# Substitutions in a minibinder against an ArsR family regulator

The target is an ArsR family transcriptional regulator from Actinoplanes, or possibly one domain of it.

Target sequence: MSADLVSPFTVADFNADDAGVLASHLRALADPARLRILGLLRQHGPMAGRDLVPLLGLAQPTVSHHLGILRDAGLIEDRPEGQRVVRVLCVDAITVLATLINPNVGSNGGGR

The site is mostly helical. It includes nonpolar residues such as L22, L26, L29, L35, I94, L97 and I101, the charged R27 and R36, and a loop bearing P8, F9 and F14.

The binder has 64 residues and two helices.

Starting sequence: DDDEDLEQLEILIEKIVALLKQVAKAKGSGKIPDKELREILEELAEHLTILIELMKRLIEQQEQ

Predicted structure:
Amino acid sequence: MSADLVSPFTVADFNADDAGVLASHLRALADPARLRILGLLRQHGPMAGRDLVPLLGLAQPTVSHHLGILRDAGLIEDRPEGQRVVRVLCVDAITVLATLINPNVGSNGGGR
Amino acid sequence: DDDEDLEQLEILIEKIVALLKQVAKAKGSGKIPDKELREILEELAEHLTILIELMKRLIEQQEQ
């Protein structure tokens, strides 16, 4: 669970900073290139950045930028495989983020 | 179709971000009546439910 994320439904003093942090994490999902990276990792499993570049049709620095954003959001992680680093989809992290923004978790008065 | 899902996800997230800003403004300013805040939160909850369903679908595809 990310210590920086607060739910607009469960925190009475949800403020502009809280909205900004949550929006920043949600925007990590709201970019066509980043969504395609996640989809490719879902479909093909772990991939090195160089293998993603031709599938995305983007320059290597642009792909590296997007991978950094996804990693900072905890949606992917780096895994060494020999001489290479592959990117792995963090399925649990996507679930945690969805739980934090889930309108039913805190608004049901402590129901599970 | 992957392209269709990605377009819907992008649109949905932008709507959610806009609603998050409205919630923060409402709670921070104290100018908006409780009824109006509740309506904004209900709209936010509706869009978040759809987002969660999309994210669960993505996760289930990876687990399958």
């Amino acid at each position: 669970m990310s210590a920086d994320l607060v739910s607009p439904f469960t925190v009475a003093d949800f403020n502009a900073d809280d909205a900004g942090v949550l929006a920043s994490h949600l925007r990590a999902l709201a970019d066509p290139a980043r969504l395609r990276i996640l989809g490719l990792l879902r479909q093909h499993g772990p991939m090195a950045g160089r293998d993603l570049v031709p599938l995305l049709g983007l320059a290597q620095p642009t792909v590296s930028h997007h991978l950094g954003i996804l990693r900072d959001a905890g949606l992917i992680e780096d895994r060494p495989e020999g001489q290479r680093v592959v990117r792995v989809l963090c399925v649990d992290a996507i679930t945690v983020l969805a739980t934090l923004i889930n309108p039913n978790v805190g608004s049901n008065g402590g129901g599970r | 179709d992957d392209d269709e899902d990605l377009e819907q996800l992008e649109i949905l997230i932008e709507k959610i971000v806009a609603l998050l800003k409205q919630v923060a403004k409402a709670k921070g300013s104290g100018k908006i009546p409780d009824k109006e805040l509740r309506e904004i939160l209900e709209e936010l909850a509706e869009h978040l439910t759809i987002l969660i369903e999309l994210m669960k679908r993505l996760i289930e595809q990876q687990e399958q």

All structures and outcomes here are model predictions, and none comes from an experiment. Each step is compared with the reference, the best design so far. The first reference is the starting design, which cannot be placed on the target with confidence.

## Step 1: E63N

E63N leaves predicted binding about the same. It removes a negative charge from the binder's C-terminal loop, but the binding mode stays uncertain, and the substitution is not kept.

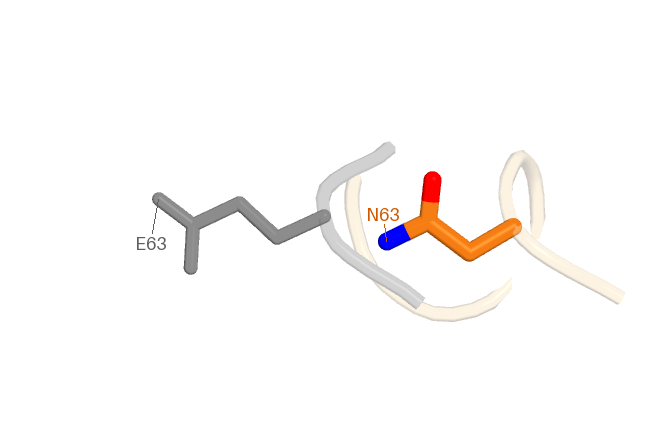
E63N, with the old binder laid onto the new pose, the old side chain gray and the new orange; target residues, blue in close-ups, are too distant to draw here. Here and below, any dashes link polar atoms that lie close in one sampled model; a bond that most other predictions lack is treated as absent in the text.

## Step 2: L6I and L51F

L6I with L51F is about level with the reference by the score. One shifts a side-chain branch in helix 1 and the other adds a ring to helix 2. Neither design has reliable contacts, and the reference stands.

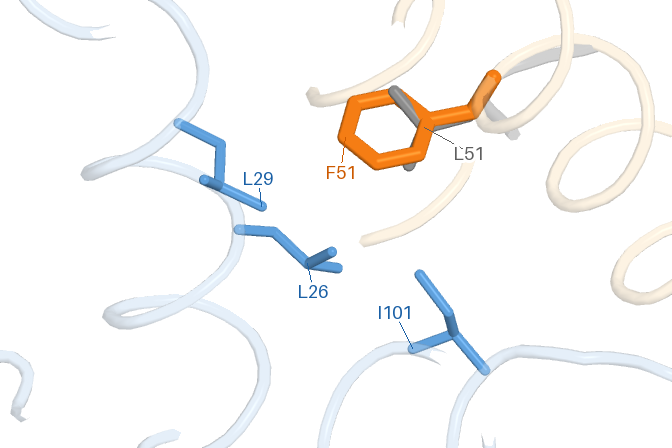
L51F near target L26, L29 and I101, with the old binder laid onto the new pose.

## Step 3: I13F

I13F is predicted to weaken binding and is dropped. An aromatic ring may be too bulky for this helix 1 position, though there is no dependable complex to check that against.

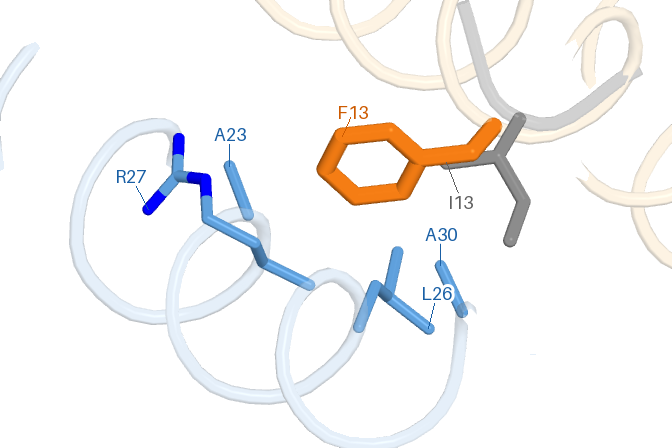
I13F near target A23, L26, R27 and A30, with the old binder laid onto the new pose.

## Step 4: A18P and L48M

Expected affinity hardly moves with A18P and L48M, so neither is kept. Proline would tend to disrupt helix 1, while methionine gives helix 2 a more flexible side chain. Their separate effects are unknown.

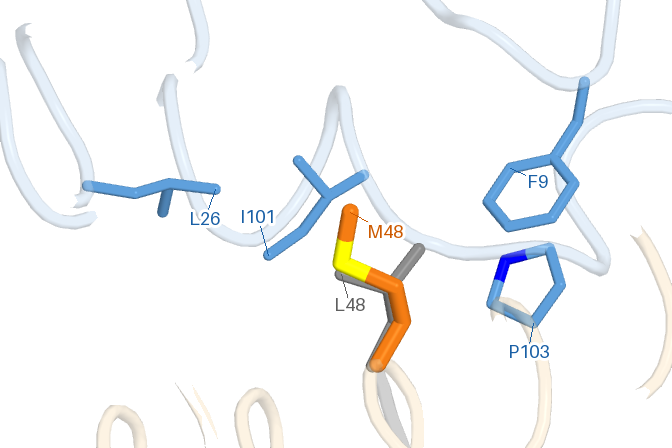
L48M with target F9, L26, I101 and P103.

## Step 5: E10M and V23Y

The E10M and V23Y variant is expected to be a weaker binder. Helix 1 loses a charge and gains a large ring, but its placement is too uncertain to suggest a cause.

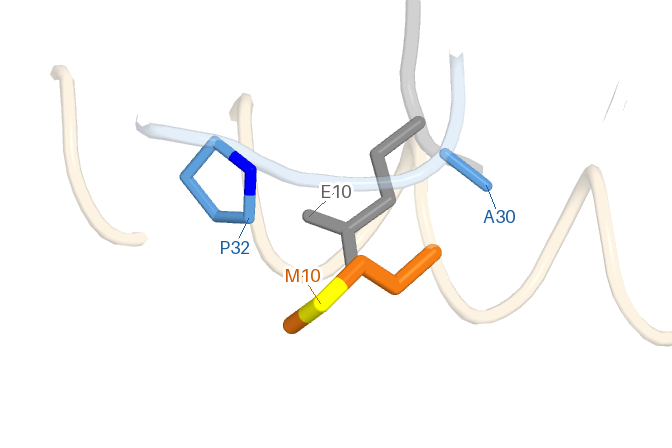
E10M with target A30 and P32.

## Step 6: L6I and I13E

L6I with I13E is inferior by the score. A charge in place of a nonpolar side chain in helix 1 may be costly, but no trustworthy contacts support that reading. The starting design remains the reference.

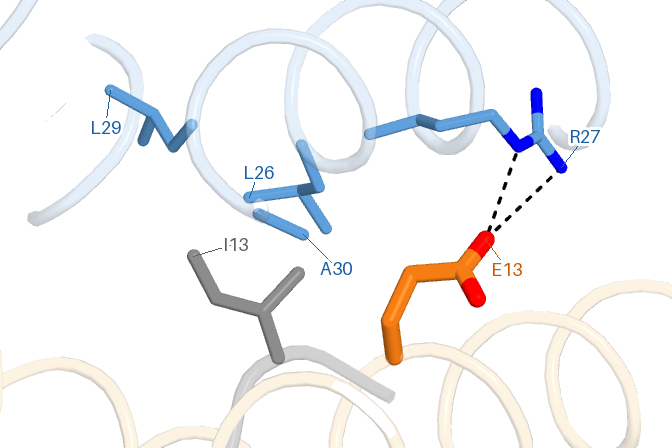
I13E with target L26, R27, L29 and A30.

## Step 7: A45R

A45R is predicted to strengthen binding and is carried forward. The binder now takes a defined position, with R45 in helix 2 lying against target F9 and P103. Arginine's long hydrocarbon stem probably reaches nonpolar surface that alanine cannot.

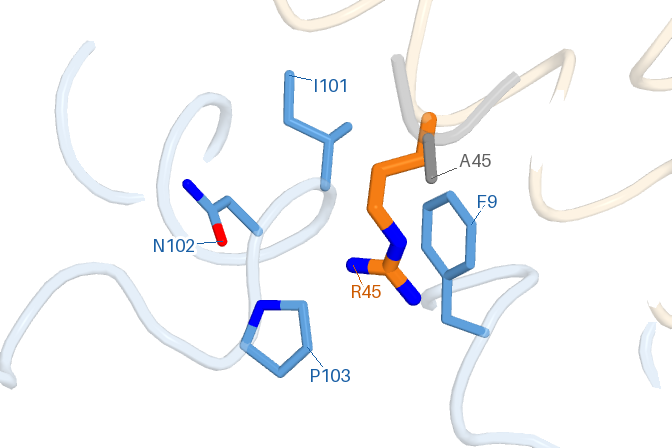
A45R with target F9, I101, N102 and P103.

## Step 8: L20N and K27L

L20N with K27L is expected to reduce affinity greatly. In the reference's helix 1, L20 nestles among target P8, F14 and L22, while K27 hydrogen-bonds to the backbone of target P8 and V11. Asparagine is poorly suited to that oily patch, and leucine's side chain cannot donate hydrogen bonds. Either could explain why the variant no longer docks convincingly.

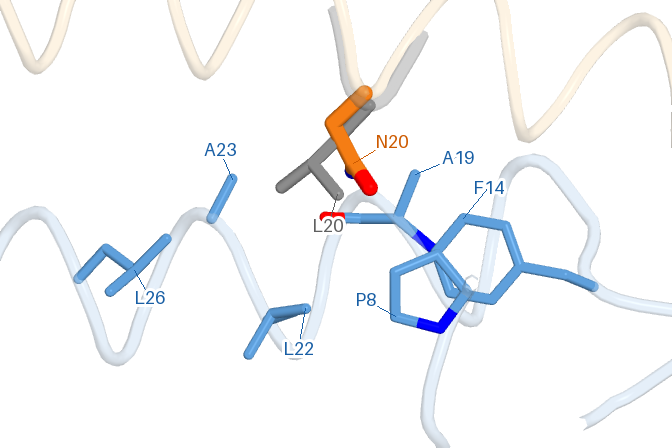
L20N near target P8, F14 and L22, with the variant laid onto the earlier pose.

## Step 9: E10Q and L48M

With E10Q and L48M, the design is predicted to bind much more tightly and becomes the reference. In helix 1, E10 only grazes target A30 and P32, and Q10 only grazes A30. In helix 2, M48 retains leucine's contacts with target F9 and I101 and adds L100.

Along that helix, R45 gains a hydrogen bond to the backbone of target I101, I52 meets target L97, and M55 meets target I94. Methionine may help helix 2 settle, but its effect cannot be separated from E10Q, and it brings no gain alongside A18P in step 4.

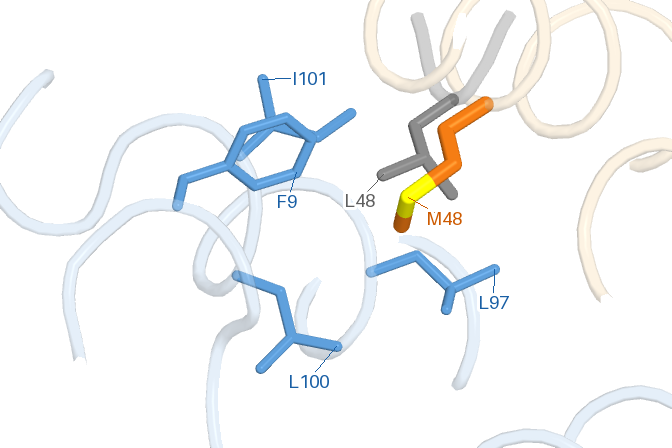
L48M with target F9, L97, L100 and I101.

## Step 10: A24E and K56R

A24E with K56R is far inferior by the score. In the reference, A24 in helix 1 fits against target F14 and N15, and K56 in helix 2 rests on target I94. The variant has no reliable placement. Glutamate may be too large and polar for alanine's spot, although K56R could also contribute.

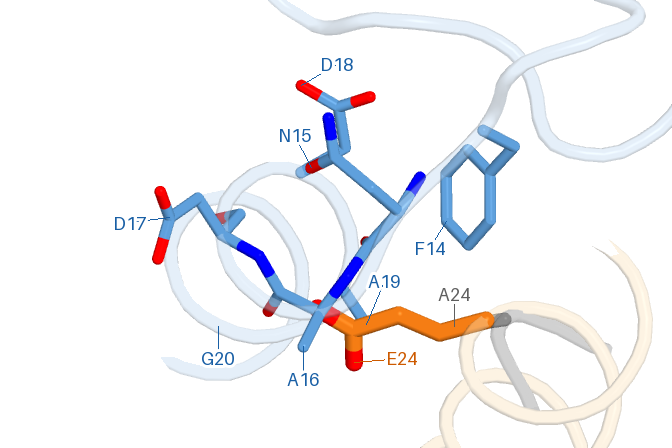
A24E near target F14, N15 and A19, with the variant laid onto the earlier pose.

## Step 11: K21M and E63N

K21M and E63N together are expected to enhance affinity, and both are kept. Where K21 in helix 1 merely brushes target A19, nonpolar M21 sits against it. In the binder's final loop, E63 touches target Q43, whereas N63 hydrogen-bonds to it. Either substitution may help; E63N alone makes no clear difference in step 1, but that binder lacks a settled position.

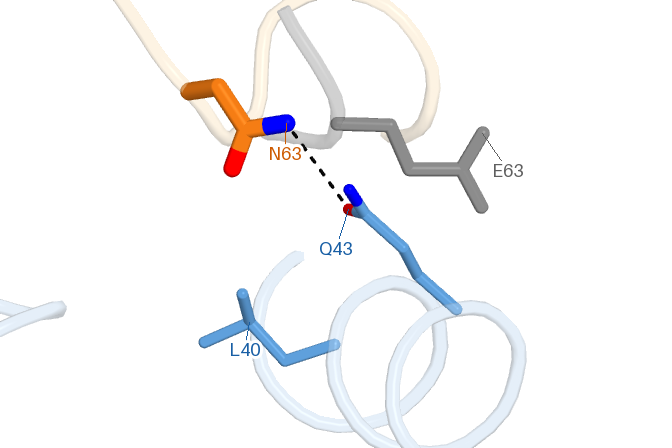
E63N near target L40 and Q43, with the old binder laid onto the new pose.

## Step 12: M55V and Q62I

M55V with Q62I is predicted to bind more weakly. M55 in helix 2 spans target L29, L35, A93, I94 and L97, of which the shorter valine reaches only L35 and I94. Binder loop residue 62 keeps target R36 and adds L40.

Elsewhere, binder I52 gains target I101, while binder L6 and I59 lose target D31 and L35, respectively. The new contacts may not make up for a less well filled hydrophobic patch.

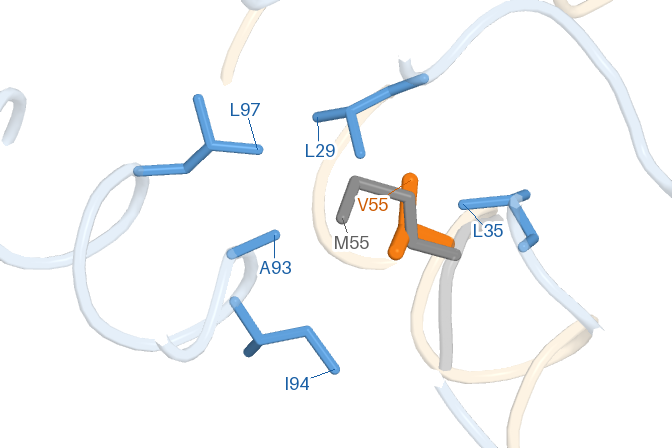
M55V with target L29, L35, A93, I94 and L97.

## Step 13: I13F and M55V

Combining I13F and M55V is expected to give a weaker binder. Binder I13 contacts target L26, R27 and A30, but F13 loses A30, and binder V55 holds only target L29 and L35. Some packing appears elsewhere, yet the salt bridges from binder D2 to target R36 and binder E14 to target R27 disappear, suggesting that helix 1 shifts.

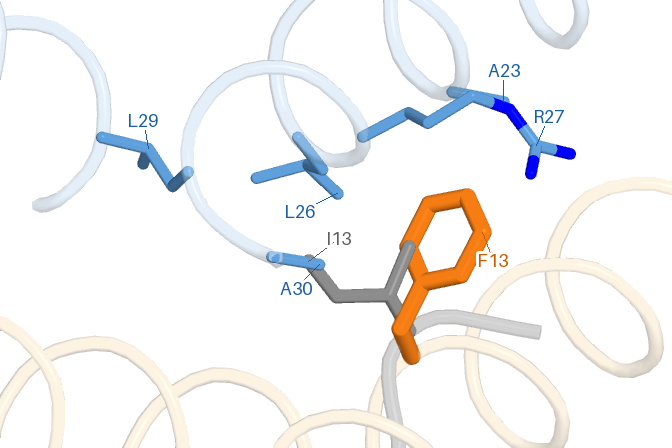
I13F with target A23, L26, R27, L29 and A30.

## Step 14: I52L and Q62I

I52L with Q62I is predicted to weaken binding sharply. Binder residue 52 moves from target L97 and A98 to I101 and N102, while residue 62 stays on target R36. In helix 1, D2 loses its salt bridge, and L6 and L9 leave target D31. Even a change of branching may alter how the binder sits, though Q62I could share responsibility.

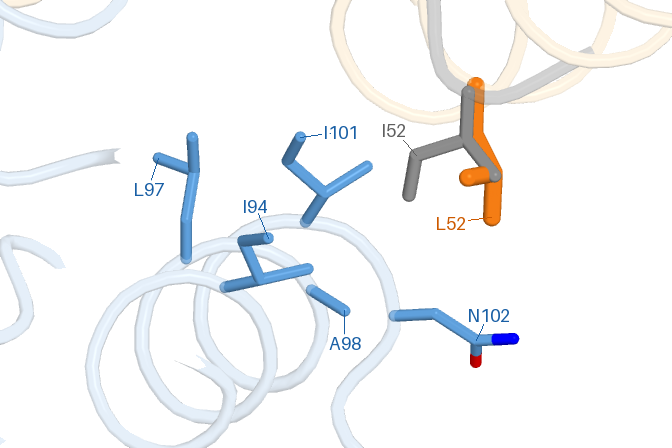
I52L with target I94, L97, A98, I101 and N102.

## Step 15: L6I and I13F

A large loss of affinity is expected from L6I with I13F. Binder residue 6 keeps target P32 but loses D31, while F13 touches the same residues as I13. Binder V17 leaves target R27, and although binder I52 gains target I101, R45 loses both its packing and its hydrogen bond there. Reshaping helix 1 may thus disturb helix 2 as well.

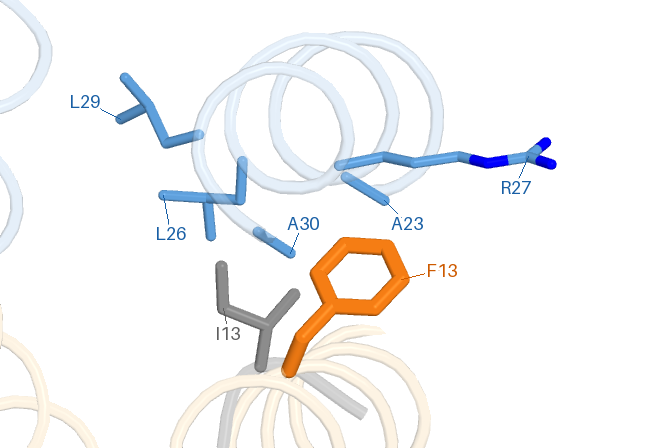
I13F with target A23, L26, R27, L29 and A30.

## Step 16: I13F and L41A

The I13F and L41A variant is expected to be a much weaker binder. Its position on the target becomes uncertain. In the reference, L41 in helix 2 leans on target F9, which alanine may be too short to reach. That could compound a poor fit of F13 beside target L26, R27 and A30.

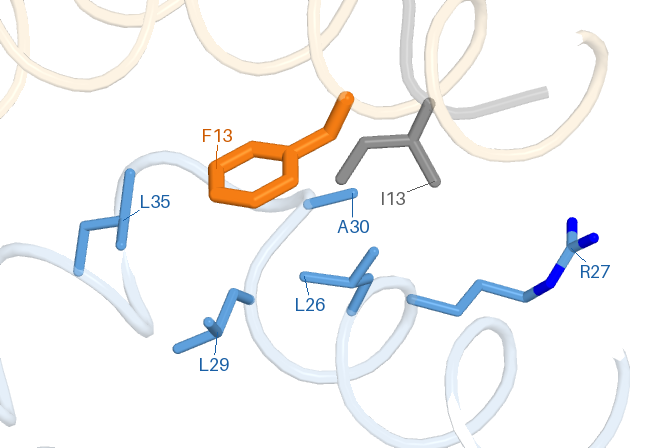
I13F with target L26, R27, L29, A30 and L35.

## Step 17: I52L and M55V

By the score, I52L with M55V is inferior. Binder residue 52 keeps target A98 but trades L97 for I101, and V55 only skims target L35. The salt bridge from binder D2 also goes. Both new side chains are nonpolar, so shape and reach probably matter here.

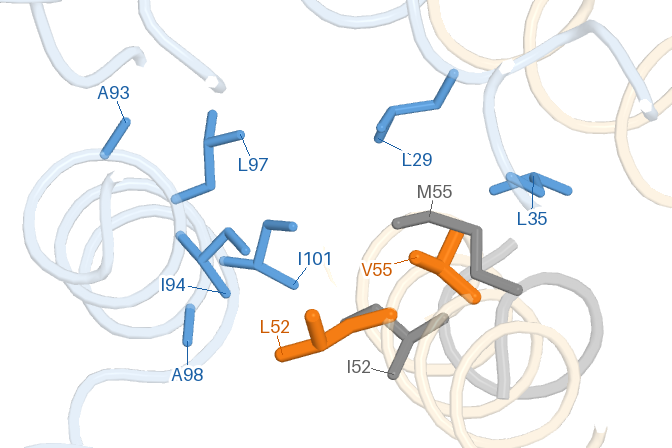
M55V and I52L with target L29, L35, I94, L97, A98 and I101.

## Step 18: E60P and Q62I

E60P with Q62I is predicted to bind far more weakly. Binder residue 60 makes no lasting target contact in either form, while residue 62 moves from target R36 to G39. Binder D2 loses target R36, and binder R45 loses target I101. Proline may distort the end of helix 2, though every variant containing Q62I also falls behind its reference.

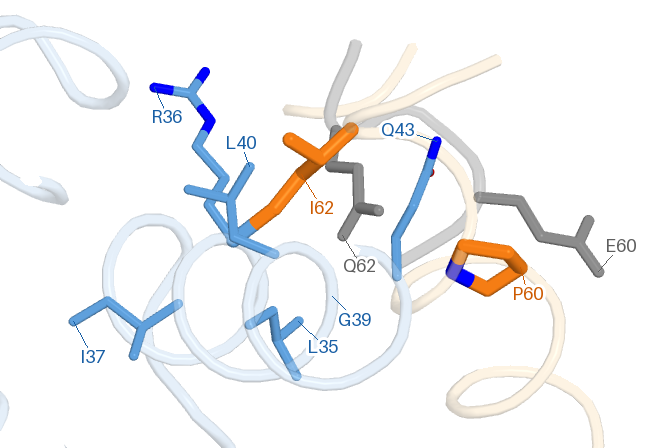
Q62I and E60P with target L35, R36, G39, L40 and Q43.

## The overall best design

The best design comes from step 11 and carries E10Q, K21M, A45R, L48M and E63N. It is predicted to bind much more tightly than the start, with a confidently modelled interface.

Final sequence: DDDEDLEQLQILIEKIVALLMQVAKAKGSGKIPDKELREILEELREHMTILIELMKRLIEQQNQ

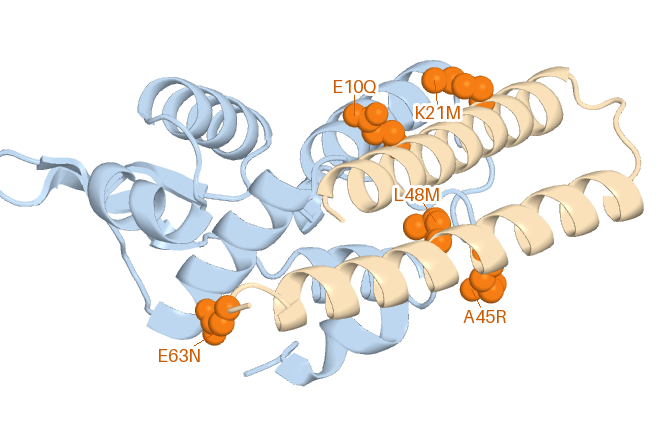
The whole final complex, with the target pale blue, the binder pale orange and side chains that differ from the start as orange spheres.

## What this target wants from a binder

The predictions favor a closely fitted nonpolar face across both helices. On helix 1, that means isoleucine at 13 against target L26 and A30, leucine at 20 and a small residue at 24 against target F14, and methionine at 21 against target A19. On helix 2, L41 and M48 cover target F9, I52 meets target L97 and A98, and the long M55 spans target L29, L35 and I94.

Arginine at binder position 45, the only substitution predicted to help on its own, combines packing with a hydrogen bond to the backbone of target I101. The modelled interface also pairs binder D2 and E14 with target R36 and R27, binder K27 with the target's loop backbone, and binder N63 with target Q43.

The predictions most directly disfavor phenylalanine at binder position 13. Paired substitutions argue, less decisively, against shortening residue 41 or 55, changing the branching at 52, placing polar or charged groups at 13, 20 or 24, removing the donor at 27, and introducing proline at 60 or isoleucine at 62.